# Shaping a minibinder against osmotically inducible protein C

The binder covers a mostly helical surface of bacterial osmotically inducible protein C, where a hydrophobic patch is bordered by basic side chains and a tyrosine.

Target sequence: MLEYGVNAERLDAHGSLASCKEAELLLDTDVDGRMDAFNPAELLLAALAGCMIKGIERVTPMLHFKLRGVEITLRGVRQDSPPKMASVEYTLTVDTDENDRRLELLHQNVMKYGTVYNTLAAGTTITGTIRRAAGKKS

Starting binder, 78 residues: RRRLTRRERRRRRRRKERRKGKVEKLVRRLFKEGKLTETLKKFFFDLIKIGEEDEEDDTLYDTLYDFILNFDKKNLFV

Backbone model:
Amino acid sequence: MLEYGVNAERLDAHGSLASCKEAELLLDTDVDGRMDAFNPAELLLAALAGCMIKGIERVTPMLHFKLRGVEITLRGVRQDSPPKMASVEYTLTVDTDENDRRLELLHQNVMKYGTVYNTLAAGTTITGTIRRAAGKKS
Amino acid sequence: RRRLTRRERRRRRRRKERRKGKVEKLVRRLFKEGKLTETLKKFFFDLIKIGEEDEEDDTLYDTLYDFILNFDKKNLFV
Repeated sequence: MLEYGVNAERLDAHGSLASCKEAELLLDTDVDGRMDAFNPAELLLAALAGCMIKGIERVTPMLHFKLRGVEITLRGVRQDSPPKMASVEYTLTVDTDENDRRLELLHQNVMKYGTVYNTLAAGTTITGTIRRAAGKKS
Repeated sequence: RRRLTRRERRRRRRRKERRKGKVEKLVRRLFKEGKLTETLKKFFFDLIKIGEEDEEDDTLYDTLYDFILNFDKKNLFV
């Protein structure tokens, strides 16, 4: 059984500071919003992105999956009644020469074993695709 | 660049199959010994399946074997 903890403290009417381990994160807790910090909905999407990227990092070395890069774009849609994230749509782009079947199975694994993914999926419709990066090499 | 002969491809496939079998046995043994949860057992079998799709690398199952043998589940699924 693994446990996780975070502390958060209001700084003022415009922001709050979350901390955990040796990391800190500025939160947009301004009721009018602010441009230089993530709000709670954006943080939810960022957590899902981290879950998927970490799932890829977890699996690819164990399978000699040659990975050059990963990027994800997510879009969430909020509903009013009850207030929640109704849906999330993502596109996961992987820079690799691995075959399509291995890429598909990687995607399935990341979804199946993602803690944040499975936590959100109970109340949010999550859909998305995995694809190859187009033509650009580093 | 030298391509593998038909005989060499058969030998690579046999080595890969033997190595896959070793990983499968390890996972089953660790599960019977109570060292793996049902989720971890399924996760490792799913990885074995992904490994089947790499026709050219007959050594990846040795890497997977060593990982499973030395496994520490801290932060694995987060």

Binder helix 2 lies across the patch, target V59, M62 and L63, reaching target Y113 at one end and R101 and R102 at the other. Helix 3 meets target M62 through H64, and the C-terminal tail rests against target R58.

Every structure and effect on binding here is a model's prediction, plausible but unmeasured. Each step mutates the parent, the best binder so far.

## The hydrophobic patch and its borders

Step 1 is D57Y+L64V+N75D. D57 hydrogen-bonds to target H64, L64 rests on target M62, and N75 grazes target L2, Y4 and K54. The variant comes out behind in the prediction. D75 gains hydrogen bonds to target Y4 and K54, but Y57 has no stable partner and V64 hardly reaches the methionine, losses that probably outweigh the gain.

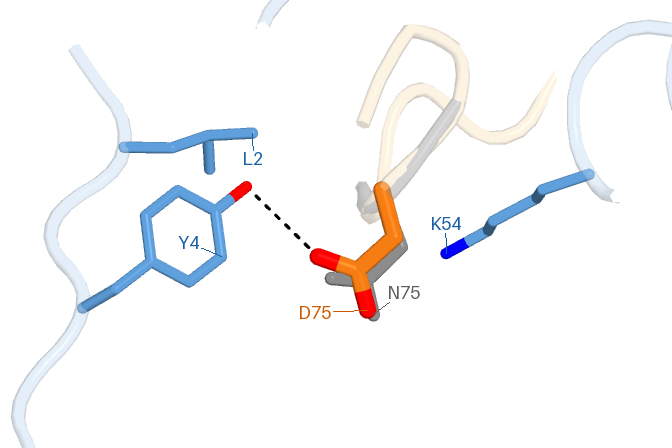
N75D beside target L2, Y4 and K54, with the old side chain gray, the new one orange and target residues blue. These views use one predicted model apiece and draw its polar contacts as dashes; some don't hold up in repeat predictions, and the text doesn't count them.

In step 2, L47Y+K74F+F77L changes L47 on the patch, K74 near target L2, and F77 against target R58 and Y113. It falls far behind, with no reliable placement on the target. Tyrosine may be too bulky for the patch, though the tail mutations could also contribute.

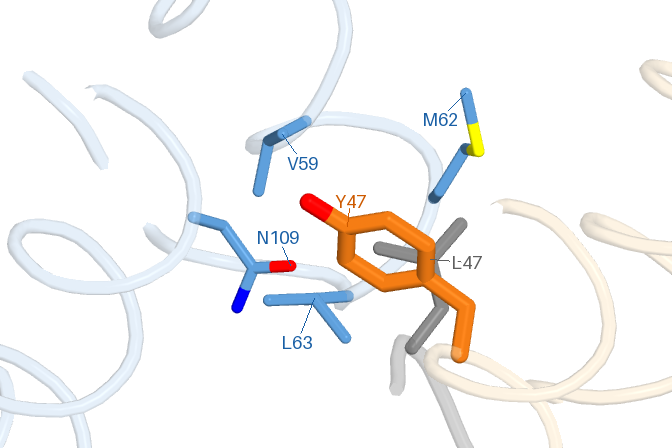
L47Y with target V59, M62, L63 and N109.

Step 3 makes F43L+G51E+F77Q. F43 nestles among target R58, V59, M62, N109 and Y113, G51 skims target L63 and R102, and F77 shares the first arginine and the tyrosine with F43. The prediction puts it far behind and cannot settle on a complex. Removing both rings plausibly strips away too much packing.

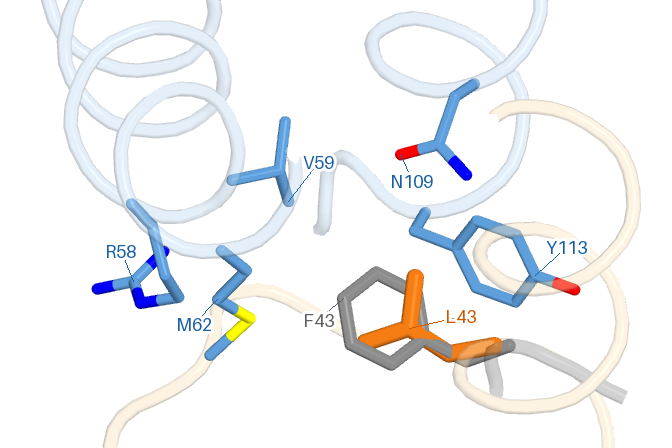
F43L among target R58, V59, M62, N109 and Y113.

Step 4, F43I+D46E+L76Y, replaces F43 again, along with D46, which forms a salt bridge to target K112 and a hydrogen bond to target Y113, and L76, which lies on target R58. This too lands far behind, its docking uncertain. Branched isoleucine may be a poor substitute for a flat ring.

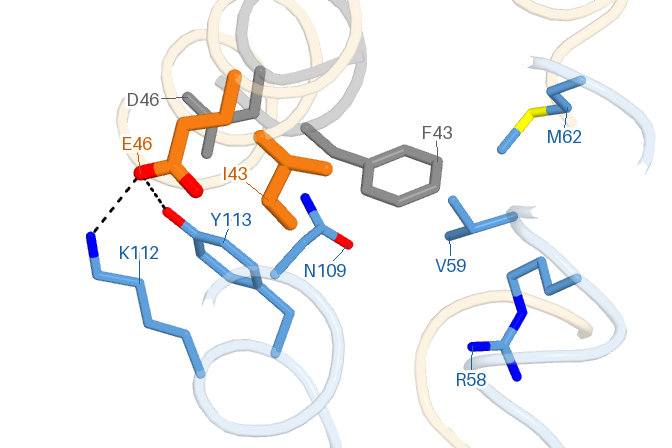
F43I+D46E near target R58, M62, K112 and Y113.

Step 5 tries L47V+T59D+F67A. L47 spans the patch, T59 brushes target H64, and F67 covers target M62. It comes out behind. V47 no longer reaches target V59, A67 scarcely meets the methionine, and D59 stays marginal, suggesting that smaller side chains leave the patch underfilled.

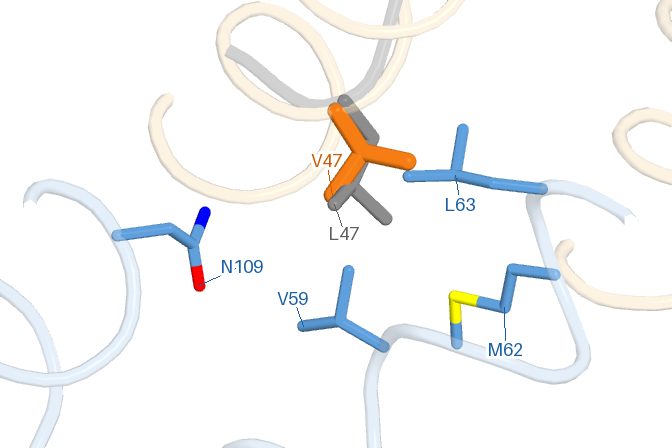
L47V facing target V59, M62 and L63.

With F43V+F77R+V78S, step 6 replaces both rings beside target R58 and Y113, plus the valine on target Y4. The design trails far behind, without a dependable bound arrangement. Lost hydrophobic surface is a likely cause, and R77 might also repel the target arginine.

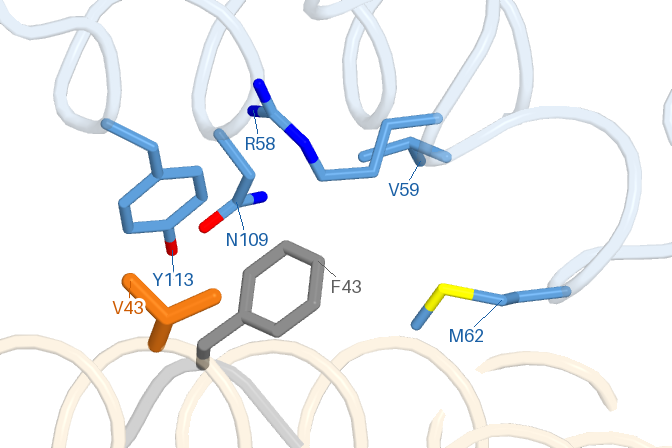
F43V with target R58, V59, M62 and Y113.

## The charged rim and the tail

Step 7 is K49E+D57E+F67Y. K49 sits near the similarly charged target R101, D57 bonds to target H64, and F67 touches target M62. The variant finishes behind. E49 finds no steady partner, E57 keeps the bond, and Y67 adds target P61, while binder L64 loses target M62. That loss may matter, but the contacts offer no clear explanation.

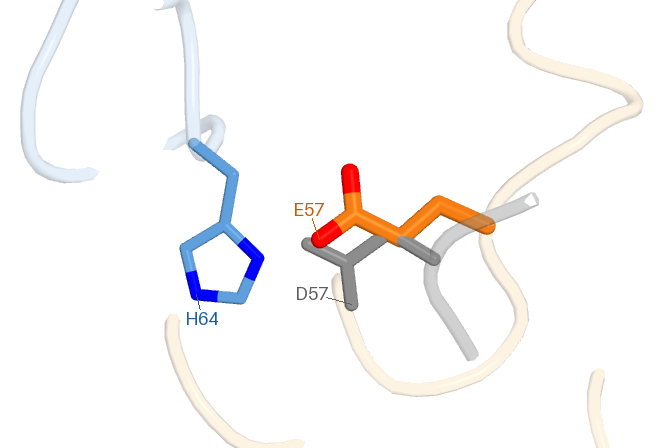
D57E beside target H64.

Step 8 combines R19K+E53A+L60Q. R19 has no lasting target contact, E53 lies against target R101, R102 and L105, and L60 against target L63 and H64. It comes out ahead in the prediction and becomes the parent. K19 remains unengaged, and A53 keeps both arginine contacts. Q60 preserves the packing and hydrogen-bonds to target R102, against which binder I50 now also packs. A better fit around that arginine may explain the gain, though no mutation is tested alone.

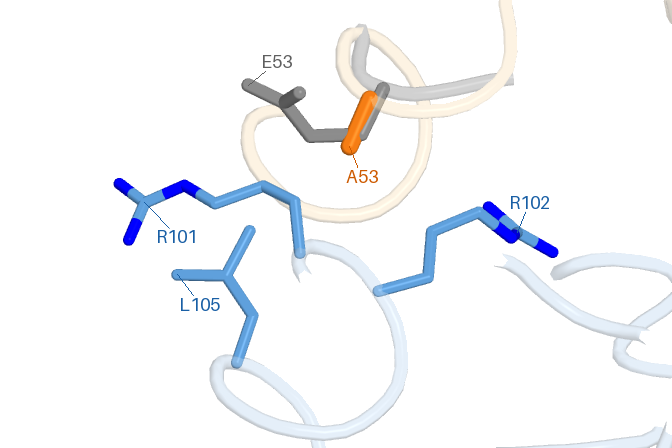
E53A against target R101, R102 and L105.

In step 9, D46L+T59Q+K74V changes the aspartate bonded to target K112 and Y113, and residues grazing target H64 and L2. The result is far behind. L46 shifts to target Q108 and N109, Q59 stays peripheral, and V74 settles on target L2. Binder F43 and F77 both lose packing, so the aspartate's bonds may help seat the whole region.

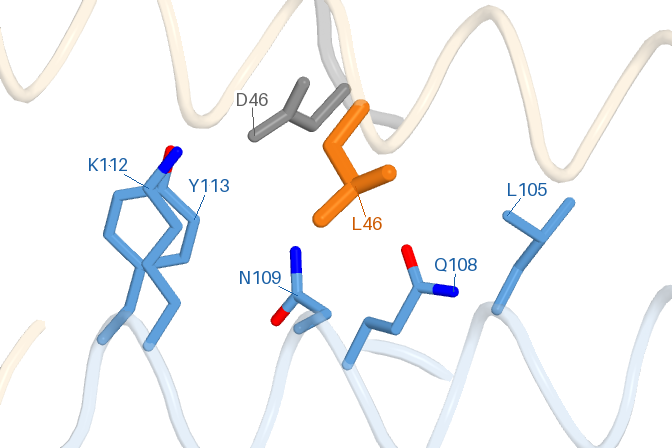
D46L with target Q108, N109, K112 and Y113.

Step 10 introduces K42F+L76W+V78Y. K42 and L76 make backbone hydrogen bonds with target Y113 and R58 respectively, and V78 touches target Y4. The prediction is about level, and the parent stays. Both bonds survive, W76 adds target M62, and Y78 moves to target K54 and T115. Binder F77 loses target R58 and T115, perhaps cancelling those gains.

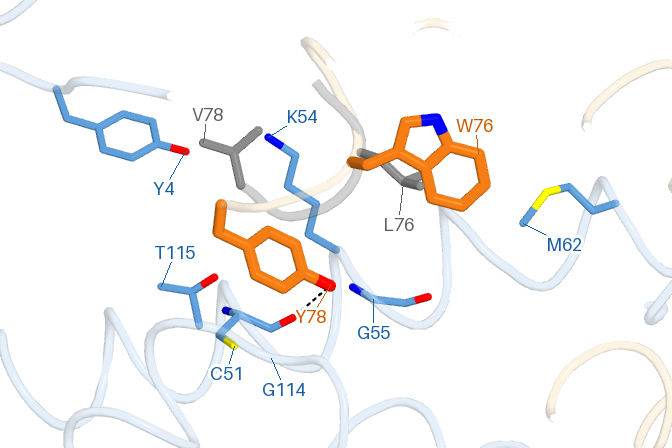
V78Y+L76W near target Y4, K54, M62 and T115.

Step 11, D46W+A53W+F67E, alters the partner of target K112, the alanine against target R101 and R102, and the ring on target M62. It drops far behind, and its position on the target is unresolved. A lost salt bridge, added bulk and a charge beside the patch could each be responsible.

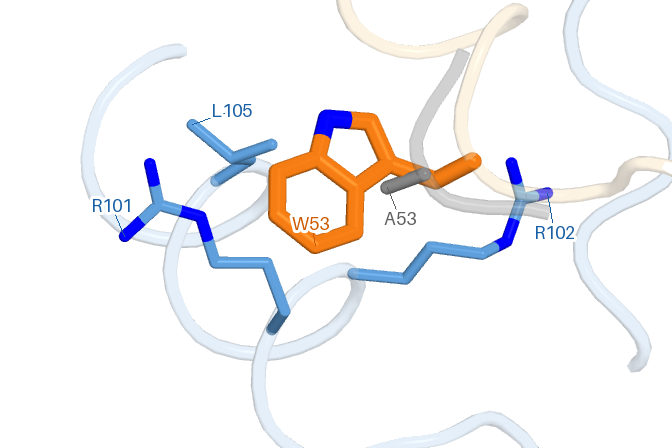
A53W beside target R101, R102 and L105.

Step 12 applies A53E+Q60A+F67V to the two residues just established beside target R102 and the ring on target M62. It comes out behind. E53 and V67 retain their positions' partners, and binder D54 gains a salt bridge to target R102, but A60 cannot make glutamine's hydrogen bond. That loss may contribute, as may binder K49 approaching target R101 again.

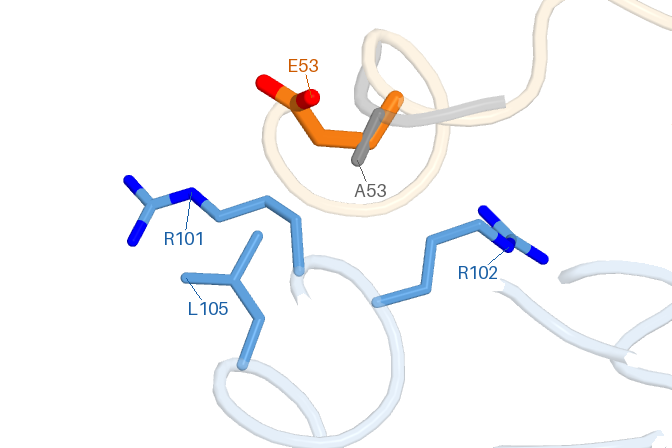
A53E with target R101, R102 and L105.

## Along helix 2 and its neighbours

Step 13 is L47D+K49F+Q60H. L47 occupies the patch, K49 skims target L105, and Q60 bonds to target R102. The variant ends far behind, with no trustworthy complex. Burying aspartate among hydrophobic side chains is a likely penalty, since its charge must give up water.

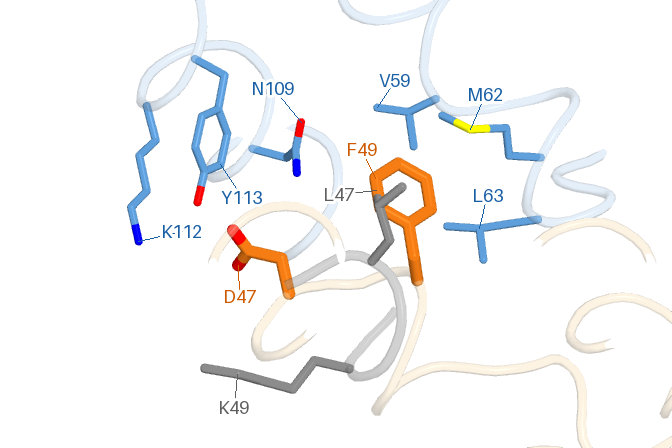
L47D+K49F, overlaid on the parent's pose, with target V59, M62, L63, K112 and Y113.

Step 14 brings V27I+K42D+K49E. V27 has no steady target contact, K42 shares a backbone hydrogen bond with target Y113, and K49 lightly meets target L105. The prediction places it ahead, making it the parent. I27 stays unengaged, D42 keeps the bond, and E49 forms a salt bridge with target R101 while packing against L105. Binder V78 also gains target K54 and T115. Charge pairing probably helps, but depends on context: K49E formed no such bridge in step 7.

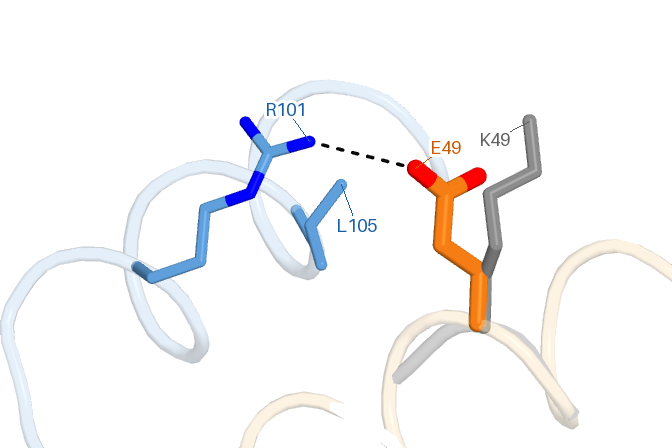
K49E beside target R101 and L105.

In step 15, A53E+Q60S+F71G changes two neighbours of target R102 and a phenylalanine without a stable target partner. It runs about even and is not kept. E53 holds alanine's contacts, while S60 loses the arginine bond and binder I50 its packing there. A salt bridge from binder D54 to that arginine may compensate, so neither A53 nor Q60 appears essential.

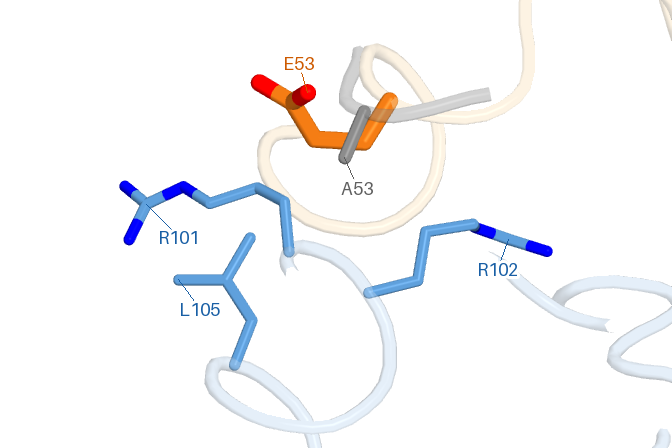
A53E facing target R101, R102 and L105.

Step 16 makes D46E+I50L+F77P. D46 bonds to target K112 and Y113, I50 contacts target L63, R102 and L105, and F77 engages target R58, Y113 and T115. It comes out behind. E46 and L50 keep those partners, but P77 retains only the arginine, and binder F43 loses target R58 and M62. Looser aromatic packing is a plausible cause.

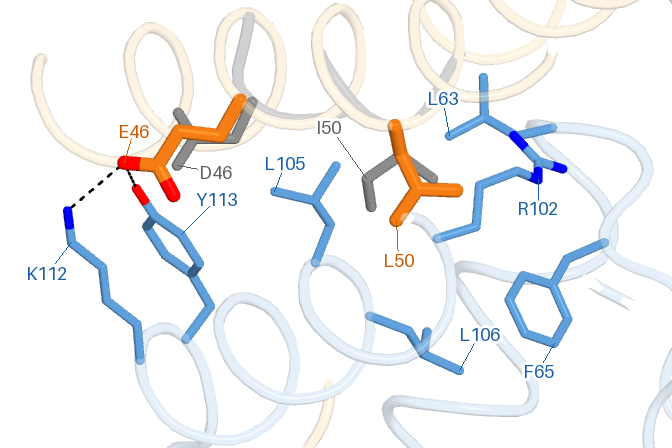
I50L+D46E among target L63, R102, L105, K112 and Y113.

Step 17, D46M+L47Y+F77Y, replaces the partner of target K112, the leucine on the patch and the ring beside target R58. It falls far behind, with no convincing binding mode. This echoes step 2 for L47Y and steps 9 and 11 for losing the acid, so either could be responsible.

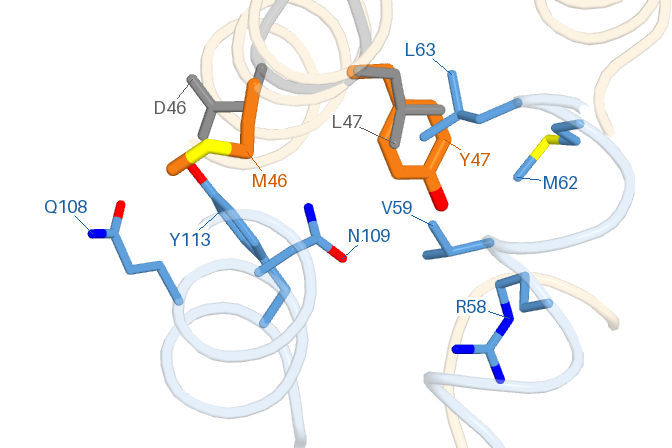
L47Y+D46M near target V59, M62, L63, N109 and Y113.

Step 18 tests L47V+A53E+Q60A, at the patch and beside target R102. The prediction leaves it behind. V47 again misses target V59 and A60 lacks the arginine bond. These losses seem to outweigh E53 reaching target L105 and binder D54 pairing with target R102.

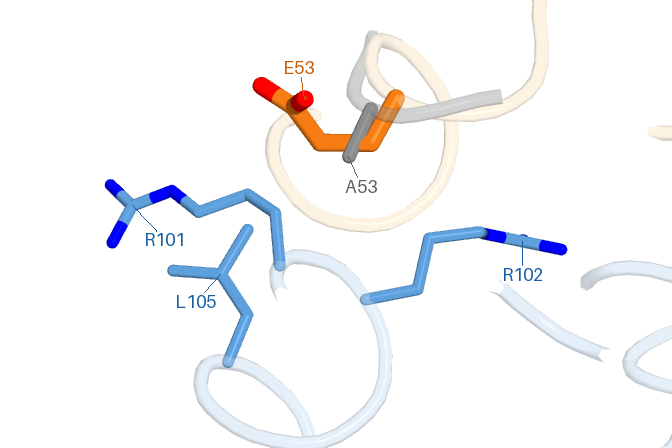
A53E alongside target R101, R102 and L105.

## The whole interface

The best design comes from step 14 and carries R19K+V27I+K42D+K49E+E53A+L60Q. It comes out far ahead of the start in the prediction, with a confidently modelled interface.

Final binder: RRRLTRRERRRRRRRKERKKGKVEKLIRRLFKEGKLTETLKDFFFDLIEIGEADEEDDTQYDTLYDFILNFDKKNLFV

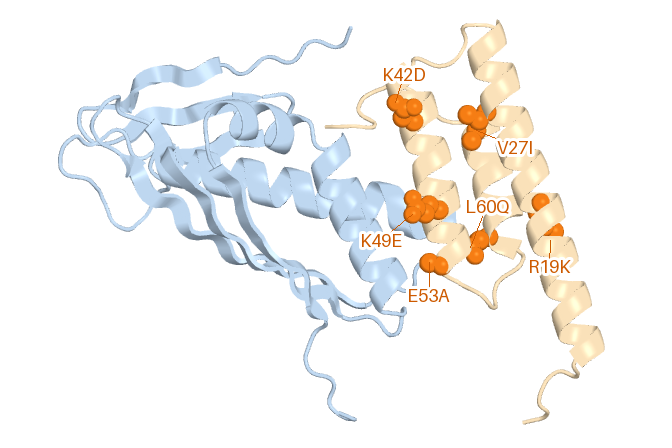
The final complex, target pale blue and binder pale orange, with side chains that differ from the start as orange spheres.

Because mutations came in groups, preferences at single positions are inferences. The predictions favor phenylalanine at binder positions 43 and 77, against target R58 and Y113, and leucine at 47, spanning target V59, M62 and L63. Binder I50, L64 and F67 extend this hydrophobic cover.

Around it, they favor an acid at binder position 46, bonded to target K112 and Y113, and glutamate at 49 where it can reach target R101. Binder A53 with Q60 suits the area around target R102, although E53 with S60 fared similarly in one combination. Designs fall behind when they lose the ring at 43 or the acid at 46, or make 47 smaller, bulkier or charged. Extra aromatic bulk in the tail shows no clear predicted benefit.